# Fitting a helical minibinder to HypC

The bacterial hydrogenase maturation protein HypC poses a mixed chemical problem. At this site, aromatic and aliphatic side chains lie close to a histidine, several glutamates and exposed loop backbone. A binder has to cover nonpolar surface while compensating any polar group it takes away from water.

The target sequence is: MCIAIPGKVITINNDNGIVDFNGVKREIYLFFVPEVEIGDFILVHAGCAIEIIDEEEAQKTIEALKELSMNEIY

The starting binder, 78 residues long, is: SPSLVEIAQSAGEFLARMVLPLIEGGELSKAKARRLRKRLQRILRFLEKNADPNDPEVRELMEFIREVIRRLEEVEAQ

A model of the two together, with the target as the first chain:
């Protein structure tokens, strides 16, 4: 498993949020990206948001990951 | 499930390892270096406050994160 997977923030509740990974929703720790807003795209590693990215970058990353046949996030 | 400290350790290690080749390859703008430095500093502060200071793995990781932060500061300062 590599790595960082892009997802879209759906809800925020304190230090956590629900993030959508191309139709799959997971609870993600958001503490390290305190400026995040609902609708933002983020990179996630090990259940934790590590960076905010724009929609174009997120889409390109998703397409690249599909080509590499990467596993679903954990 | 992993503790918040374990999550922070994993996030810090991943981010620092991801950033280092970007520094070495000369691919970071000053603005991106600043954002990545602030992210790593927030993770480092969390570890300093919450992780076991006597755990050698934690100490080694924190020192690695500090080194990457110093290198990012150099990029910002050019």

All structures and binding outcomes here come from computation, and none has been measured in the laboratory.

The binder initially meets HypC through its first two helices. Each step makes one or more changes to the reference, meaning the best design so far, and those changes carry forward only if the variant becomes the new reference.

## 1. S10T

Basically, S10T pushes predicted binding downward. In helix 1 of the binder, S10 hydrogen-bonds to target H45. Threonine keeps the hydroxyl, but its extra methyl may crowd the site or turn that hydroxyl away. The variant cannot be placed reliably, so this remains an inference, and serine stays.

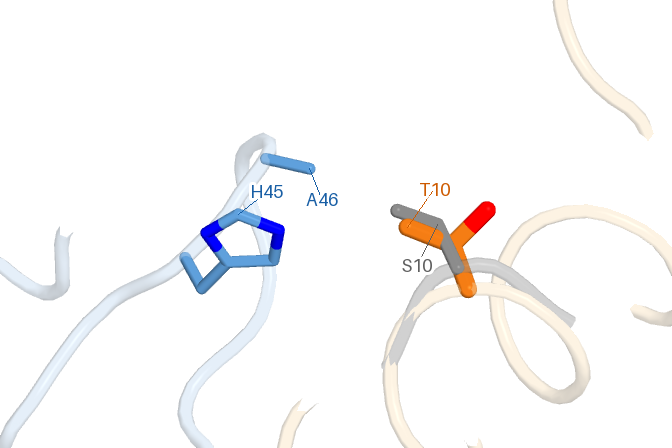
S10T beside target H45 and A46, with the old side chain in gray, the new one in orange and target residues in blue. Here and below, any dashes link polar atoms that lie close in one sampled model; a bond that most other predictions lack is treated as absent in the text.

## 2. L4I/R42E/F46M

Swapped into the reference, L4I/R42E/F46M severely impairs modelled binding. Binder L4, in helix 1, rests against target Y29. From helix 2, F46 and R42 cover target F31 and F32, while R42 also touches target P34 and hydrogen-bonds to the F31 backbone.

The variant has no dependable binding geometry. Glutamate cannot replace arginine as a hydrogen-bond donor, which makes it a suspect, but the three effects cannot be separated.

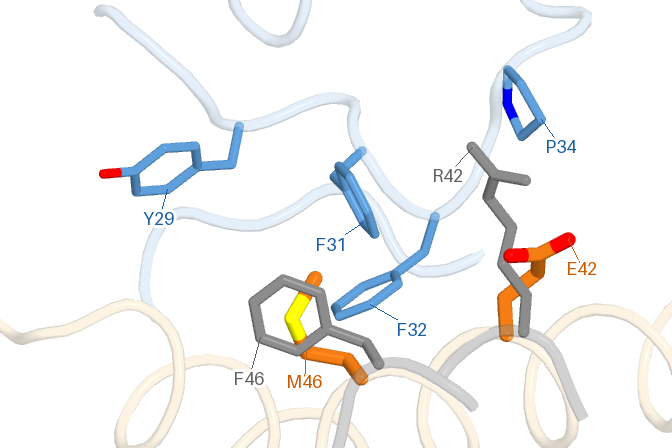
R42E and F46M with target Y29, F31, F32 and P34.

## 3. A8E

Against the reference, the computed binding outcome for A8E is a loss. The methyl of binder A8, in helix 1, sits against target F32. A longer, charged side chain probably fits poorly beside that ring, although the new arrangement is too uncertain to confirm it.

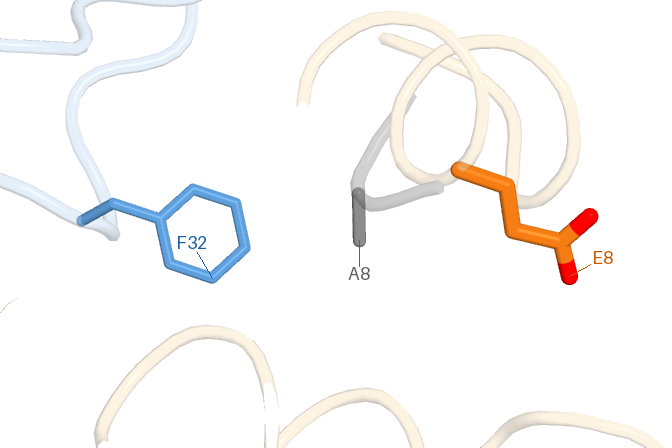
A8E near target F32, with the variant laid onto the earlier design's pose.

## 4. R42K

Relative to the reference, R42K is predicted to bind worse. Lysine still lies against target F31, F32 and P34, but the hydrogen bond to the F31 backbone disappears. Since the charge is unchanged, the reach and donor geometry of arginine's guanidinium group seem to make the difference.

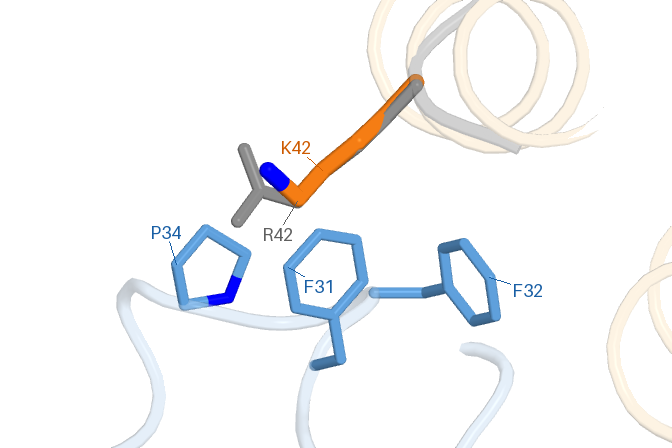
R42K alongside target F31, F32 and P34.

## 5. L4W/R39I/R42I

For L4W/R39I/R42I, the predicted outcome is a loss of affinity. Binder R39, in helix 2, hydrogen-bonds to the backbone of target F32, touches V33 and forms salt bridges with E35 and E51. Isoleucine can reproduce the polar contacts of neither arginine, and tryptophan adds bulk where L4 meets target Y29. No trustworthy complex emerges to show which matters most.

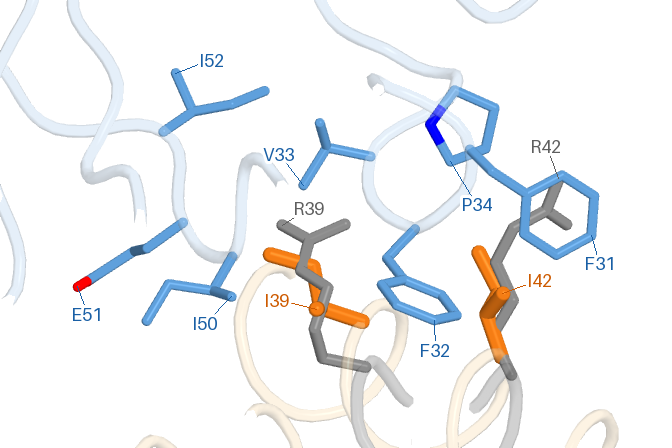
R39I and R42I with target F31, F32, V33, P34, I50, E51 and I52.

## 6. A11T

In short, A11T lowers expected binding. Binder A11, in helix 1, only grazes target H45, C48 and I50. There may be too little room for a branched side chain, and threonine also suits a helix less well than alanine. The variant's placement is unresolved, and the starting design remains the reference.

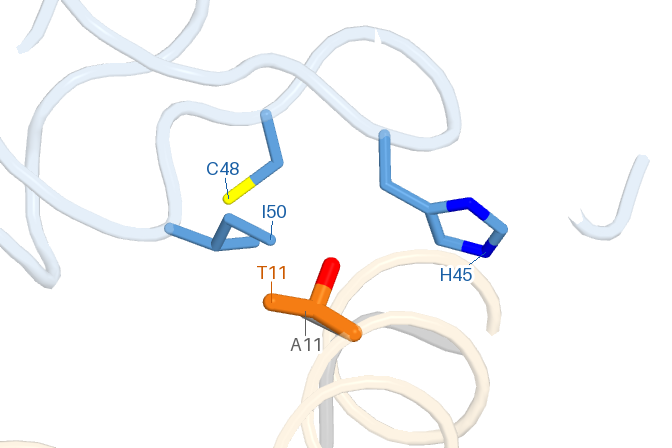
A11T facing target H45, C48 and I50.

## 7. F14V/I43M/E57K

Introduced into the reference, F14V/I43M/E57K boosts predicted binding. In helix 1, F14 lies across target I3, A4, H45 and I50, whereas the smaller valine contacts C2 and H45. In helix 2, methionine keeps the contact that I43 makes with target F32 and also reaches I50. Binder position 57, in helix 3, makes no lasting contact before or after.

Coverage of target I50 thus passes from one helix to the other, perhaps giving a better fit, though no single change can take the credit. All three carry forward.

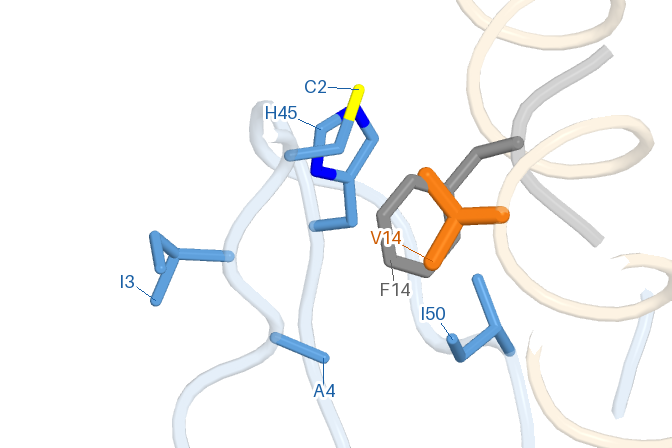
F14V among target C2, I3, A4, H45 and I50.

## 8. L36Q

Compared with the new reference, the modelled result for L36Q is a loss of binding. In helix 2, leucine's packing against target E51 gives way to a hydrogen bond from glutamine. Meanwhile, binder R39 settles against E51 and loses its bond to the target F32 backbone. The new hydrogen bond apparently does not repay what it displaces, so leucine stays.

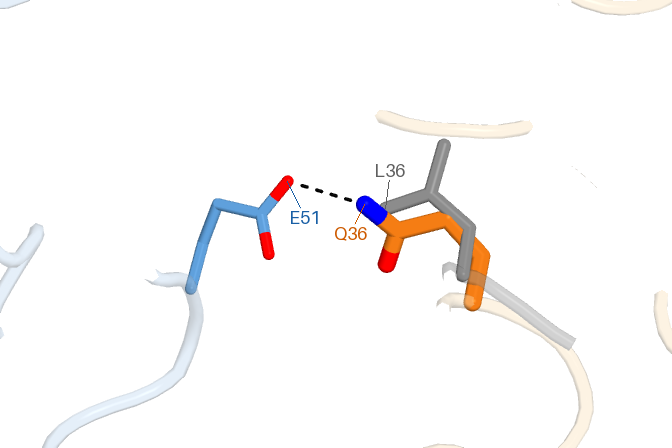
L36Q next to target E51.

## 9. F46M

F46M is expected to bind less well than the reference. Here binder F46 contacts target F32, and methionine touches both F31 and F32. Elsewhere, binder A11 gains contact with target F32, while binder M18 leaves target L43. A rigid aromatic ring may seat the helices better than a flexible chain does, and phenylalanine is kept.

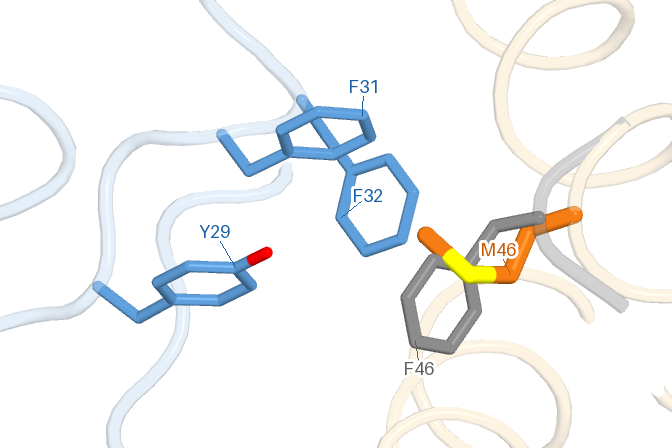
F46M with target Y29, F31 and F32.

## 10. R42K

For R42K in this newer background, the prediction is again reduced affinity. Lysine stays against target F31 and F32 but gives up both the backbone hydrogen bond and the contact with target P34. This reinforces the inference that positive charge alone is insufficient here.

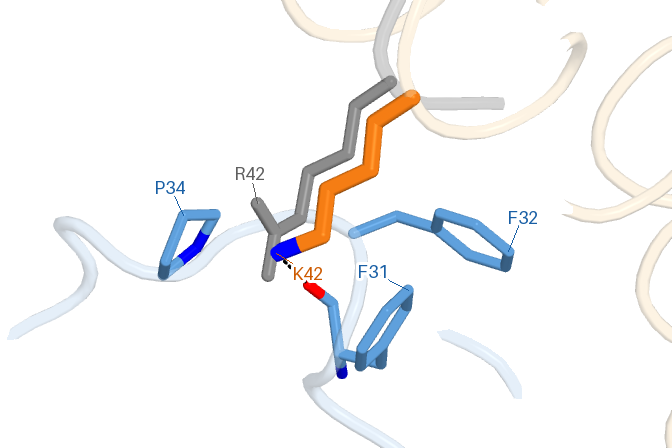
R42K beside target F31, F32 and P34.

## 11. A11S/R39K/F46A

Basically, A11S/R39K/F46A sends predicted binding sharply downward. Alanine removes the ring that meets target F32, lysine shortens the side chain serving the F32 backbone and nearby glutamates, and serine adds polarity near target C48 and I50. Losing the ring is a plausible cost given step 9, but there is no reliable complex to inspect.

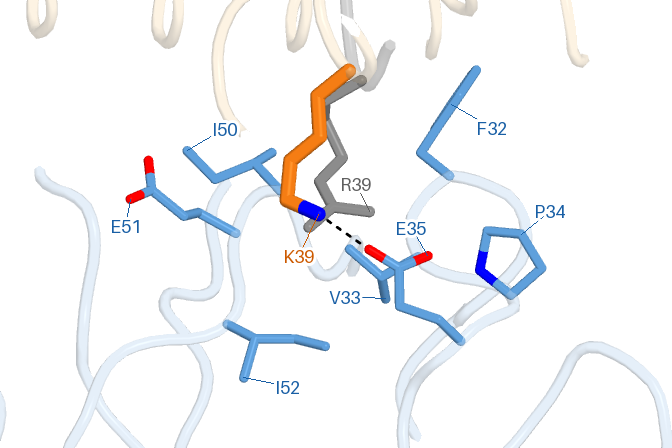
R39K with target F32, V33, P34, E35, I50, E51 and I52.

## 12. L15V/R39K/F46H

Placed in the reference, L15V/R39K/F46H greatly weakens computed binding. Binder L15, in helix 1, only brushes target I50 and E51, and valine is shorter still. Histidine offers target F32 a smaller, more polar ring. This variant also lacks a credible pose, and because both it and the previous one alter positions 39 and 46, neither isolates R39K.

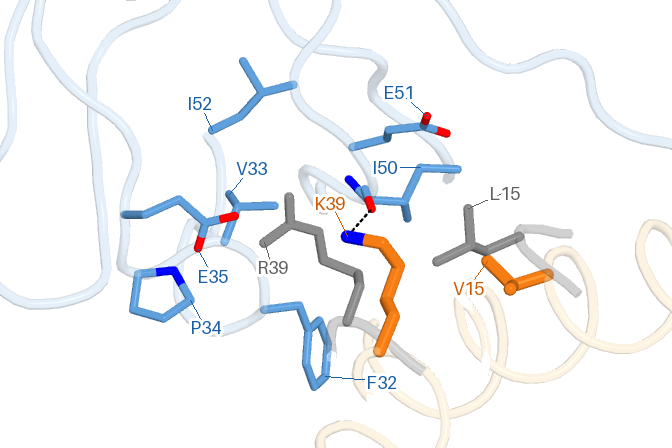
R39K and L15V with target F32, V33, P34, E35, I50, E51 and I52.

## 13. A11N/R39V/M43I

Set against the reference, A11N/R39V/M43I gives a large predicted loss. Asparagine brings a bulkier, polar group to position 11, valine cannot make the polar contacts of R39, and isoleucine may give up methionine's reach to target I50. Any of these could contribute, as the bound arrangement is uncertain.

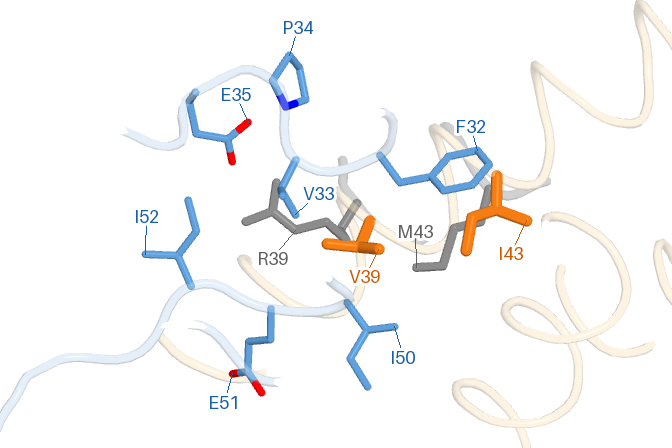
R39V and M43I with target F32, V33, P34, E35, I50, E51 and I52.

## 14. R35P

Relative to the reference, R35P is predicted to bind far worse. Binder R35 makes only glancing contact with target E35 and E51, and proline makes no persistent contact, so the interface hardly explains the drop. More likely, proline distorts helix 2, since it lacks the backbone NH needed for helical hydrogen bonding.

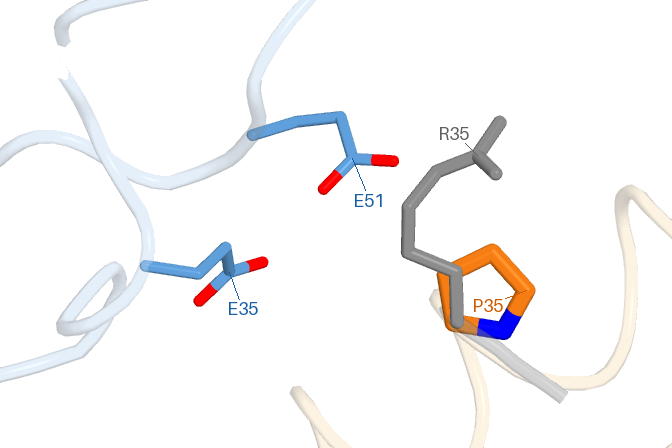
R35P near target E35 and E51.

## 15. S10D/R42K/M43Q

For S10D/R42K/M43Q, the computed outcome is a steep loss of affinity. R42K is already unfavorable alone. In addition, aspartate replaces the hydroxyl that bonds to target H45, and glutamine puts an amide where methionine meets target F32 and I50. The costs may accumulate, but the variant has no well-defined placement. The step 7 design remains the reference.

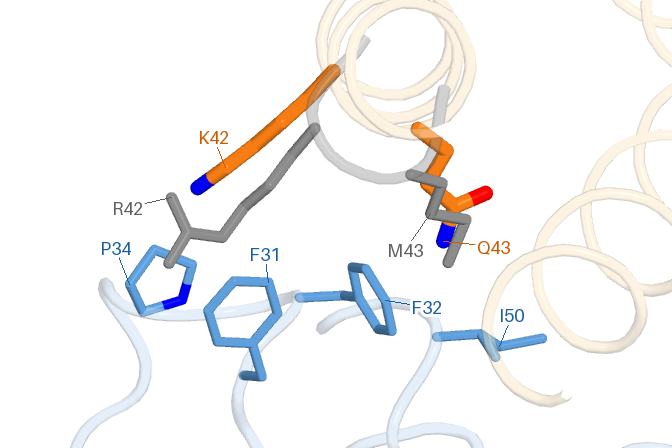
R42K and M43Q with target F31, F32, P34 and I50.

## 16. S29T/K32R/R39T

Put simply, S29T/K32R/R39T pushes predicted binding upward. Binder position 29, in a loop, has no sustained target contact either way. In helix 2, K32R moves a salt bridge from target E57 to E51, while T39 rests against target F32 in place of the arginine's polar network.

Binder R42 takes over part of that network, leaving target F31 to bond with the F32 backbone and pair with E35. Binder L15 also closes onto target I50. R39 therefore looks dispensable when its neighbors can compensate, although the individual contributions are unknown. All three changes carry forward.

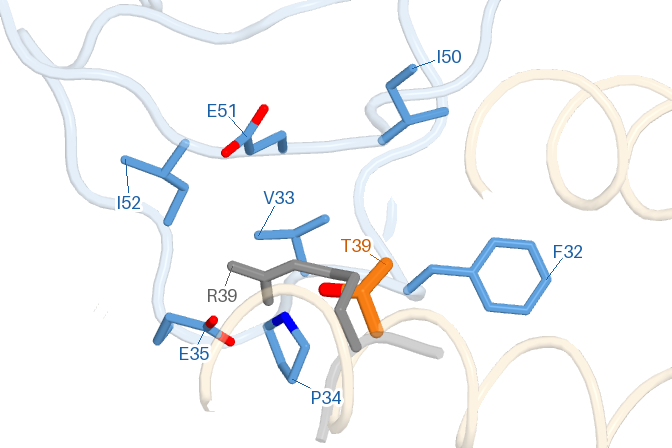
R39T with target F32, V33, P34, E35, I50, E51 and I52.

## 17. M18R

Swapped into the reference, M18R strengthens modelled binding. From helix 1, arginine preserves methionine's contact with target L43 and adds salt bridges to target E51 and E57. Its aliphatic stem and charged tip appear well matched to a spot where nonpolar surface borders acidic residues. This variant becomes the reference.

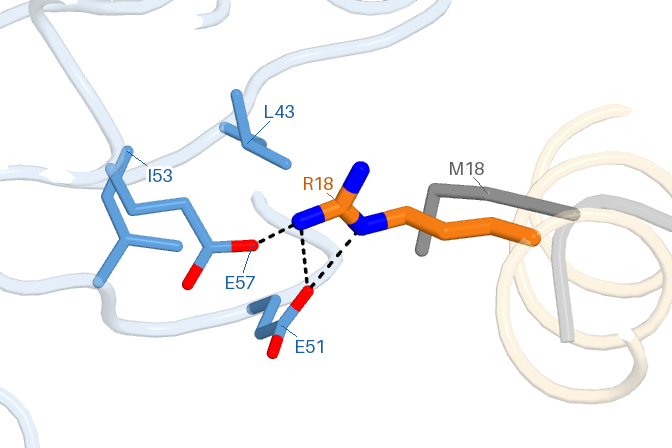
M18R with target L43, E51, I53 and E57.

## 18. P21S

With the reference as the comparison, the predicted outcome for P21S is a gain. Neither residue makes stable contact with the target from this helix 1 position, yet binder R42 regains its packing and backbone hydrogen bond with target F31. Removing proline may relax the helix and let the binder reseat. The change is kept.

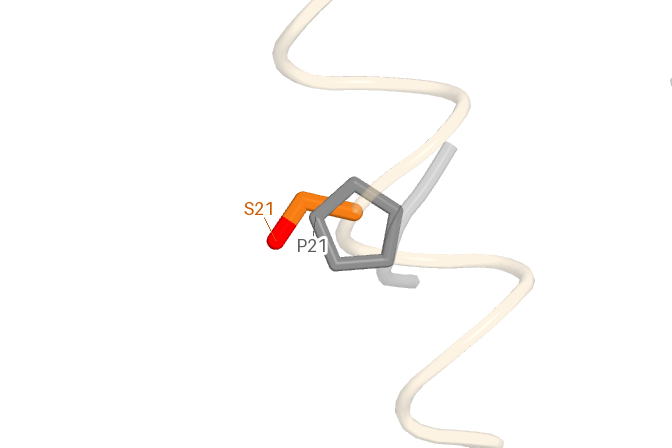
P21S, with no target residue close enough to be drawn.

## The final design and what HypC asks of a binder

The step 18 design is the best overall, and is predicted to bind far better than the start, with a confidently modelled interface. It carries F14V/M18R/P21S/S29T/K32R/R39T/I43M/E57K.

Its sequence is: SPSLVEIAQSAGEVLARRVLSLIEGGELTKARARRLRKTLQRMLRFLEKNADPNDPKVRELMEFIREVIRRLEEVEAQ

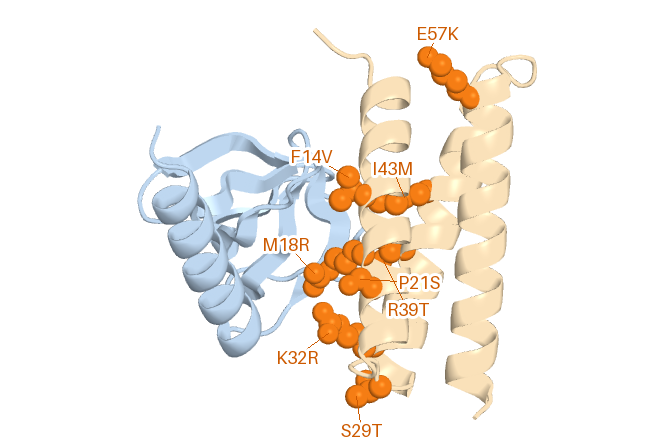
The final complex, with the target in pale blue, the binder in pale orange and side chains that differ from the start as orange spheres.

The predictions favor close packing around target F32, using a small alanine at binder position 8, threonine at 39, methionine at 43 and phenylalanine at 46. Nearby, nonpolar binder residues extend the interface: I7 and the small A11 meet target C48, V14 meets target C2 and H45, and L15 joins M43 on target I50. Support for V14, T39 and M43 comes only from combined changes.

For polar contacts, they favor serine at binder position 10 for target H45, and arginine at 42 for the target's loop backbone. Binder R18 and R32 pair with target E51 and E57, while leucine is preferred to glutamine at binder position 36.

The predictions argue against larger polar residues at binder positions 8 and 11, threonine at 10, lysine at 42, replacement of F46, and proline within either binding helix.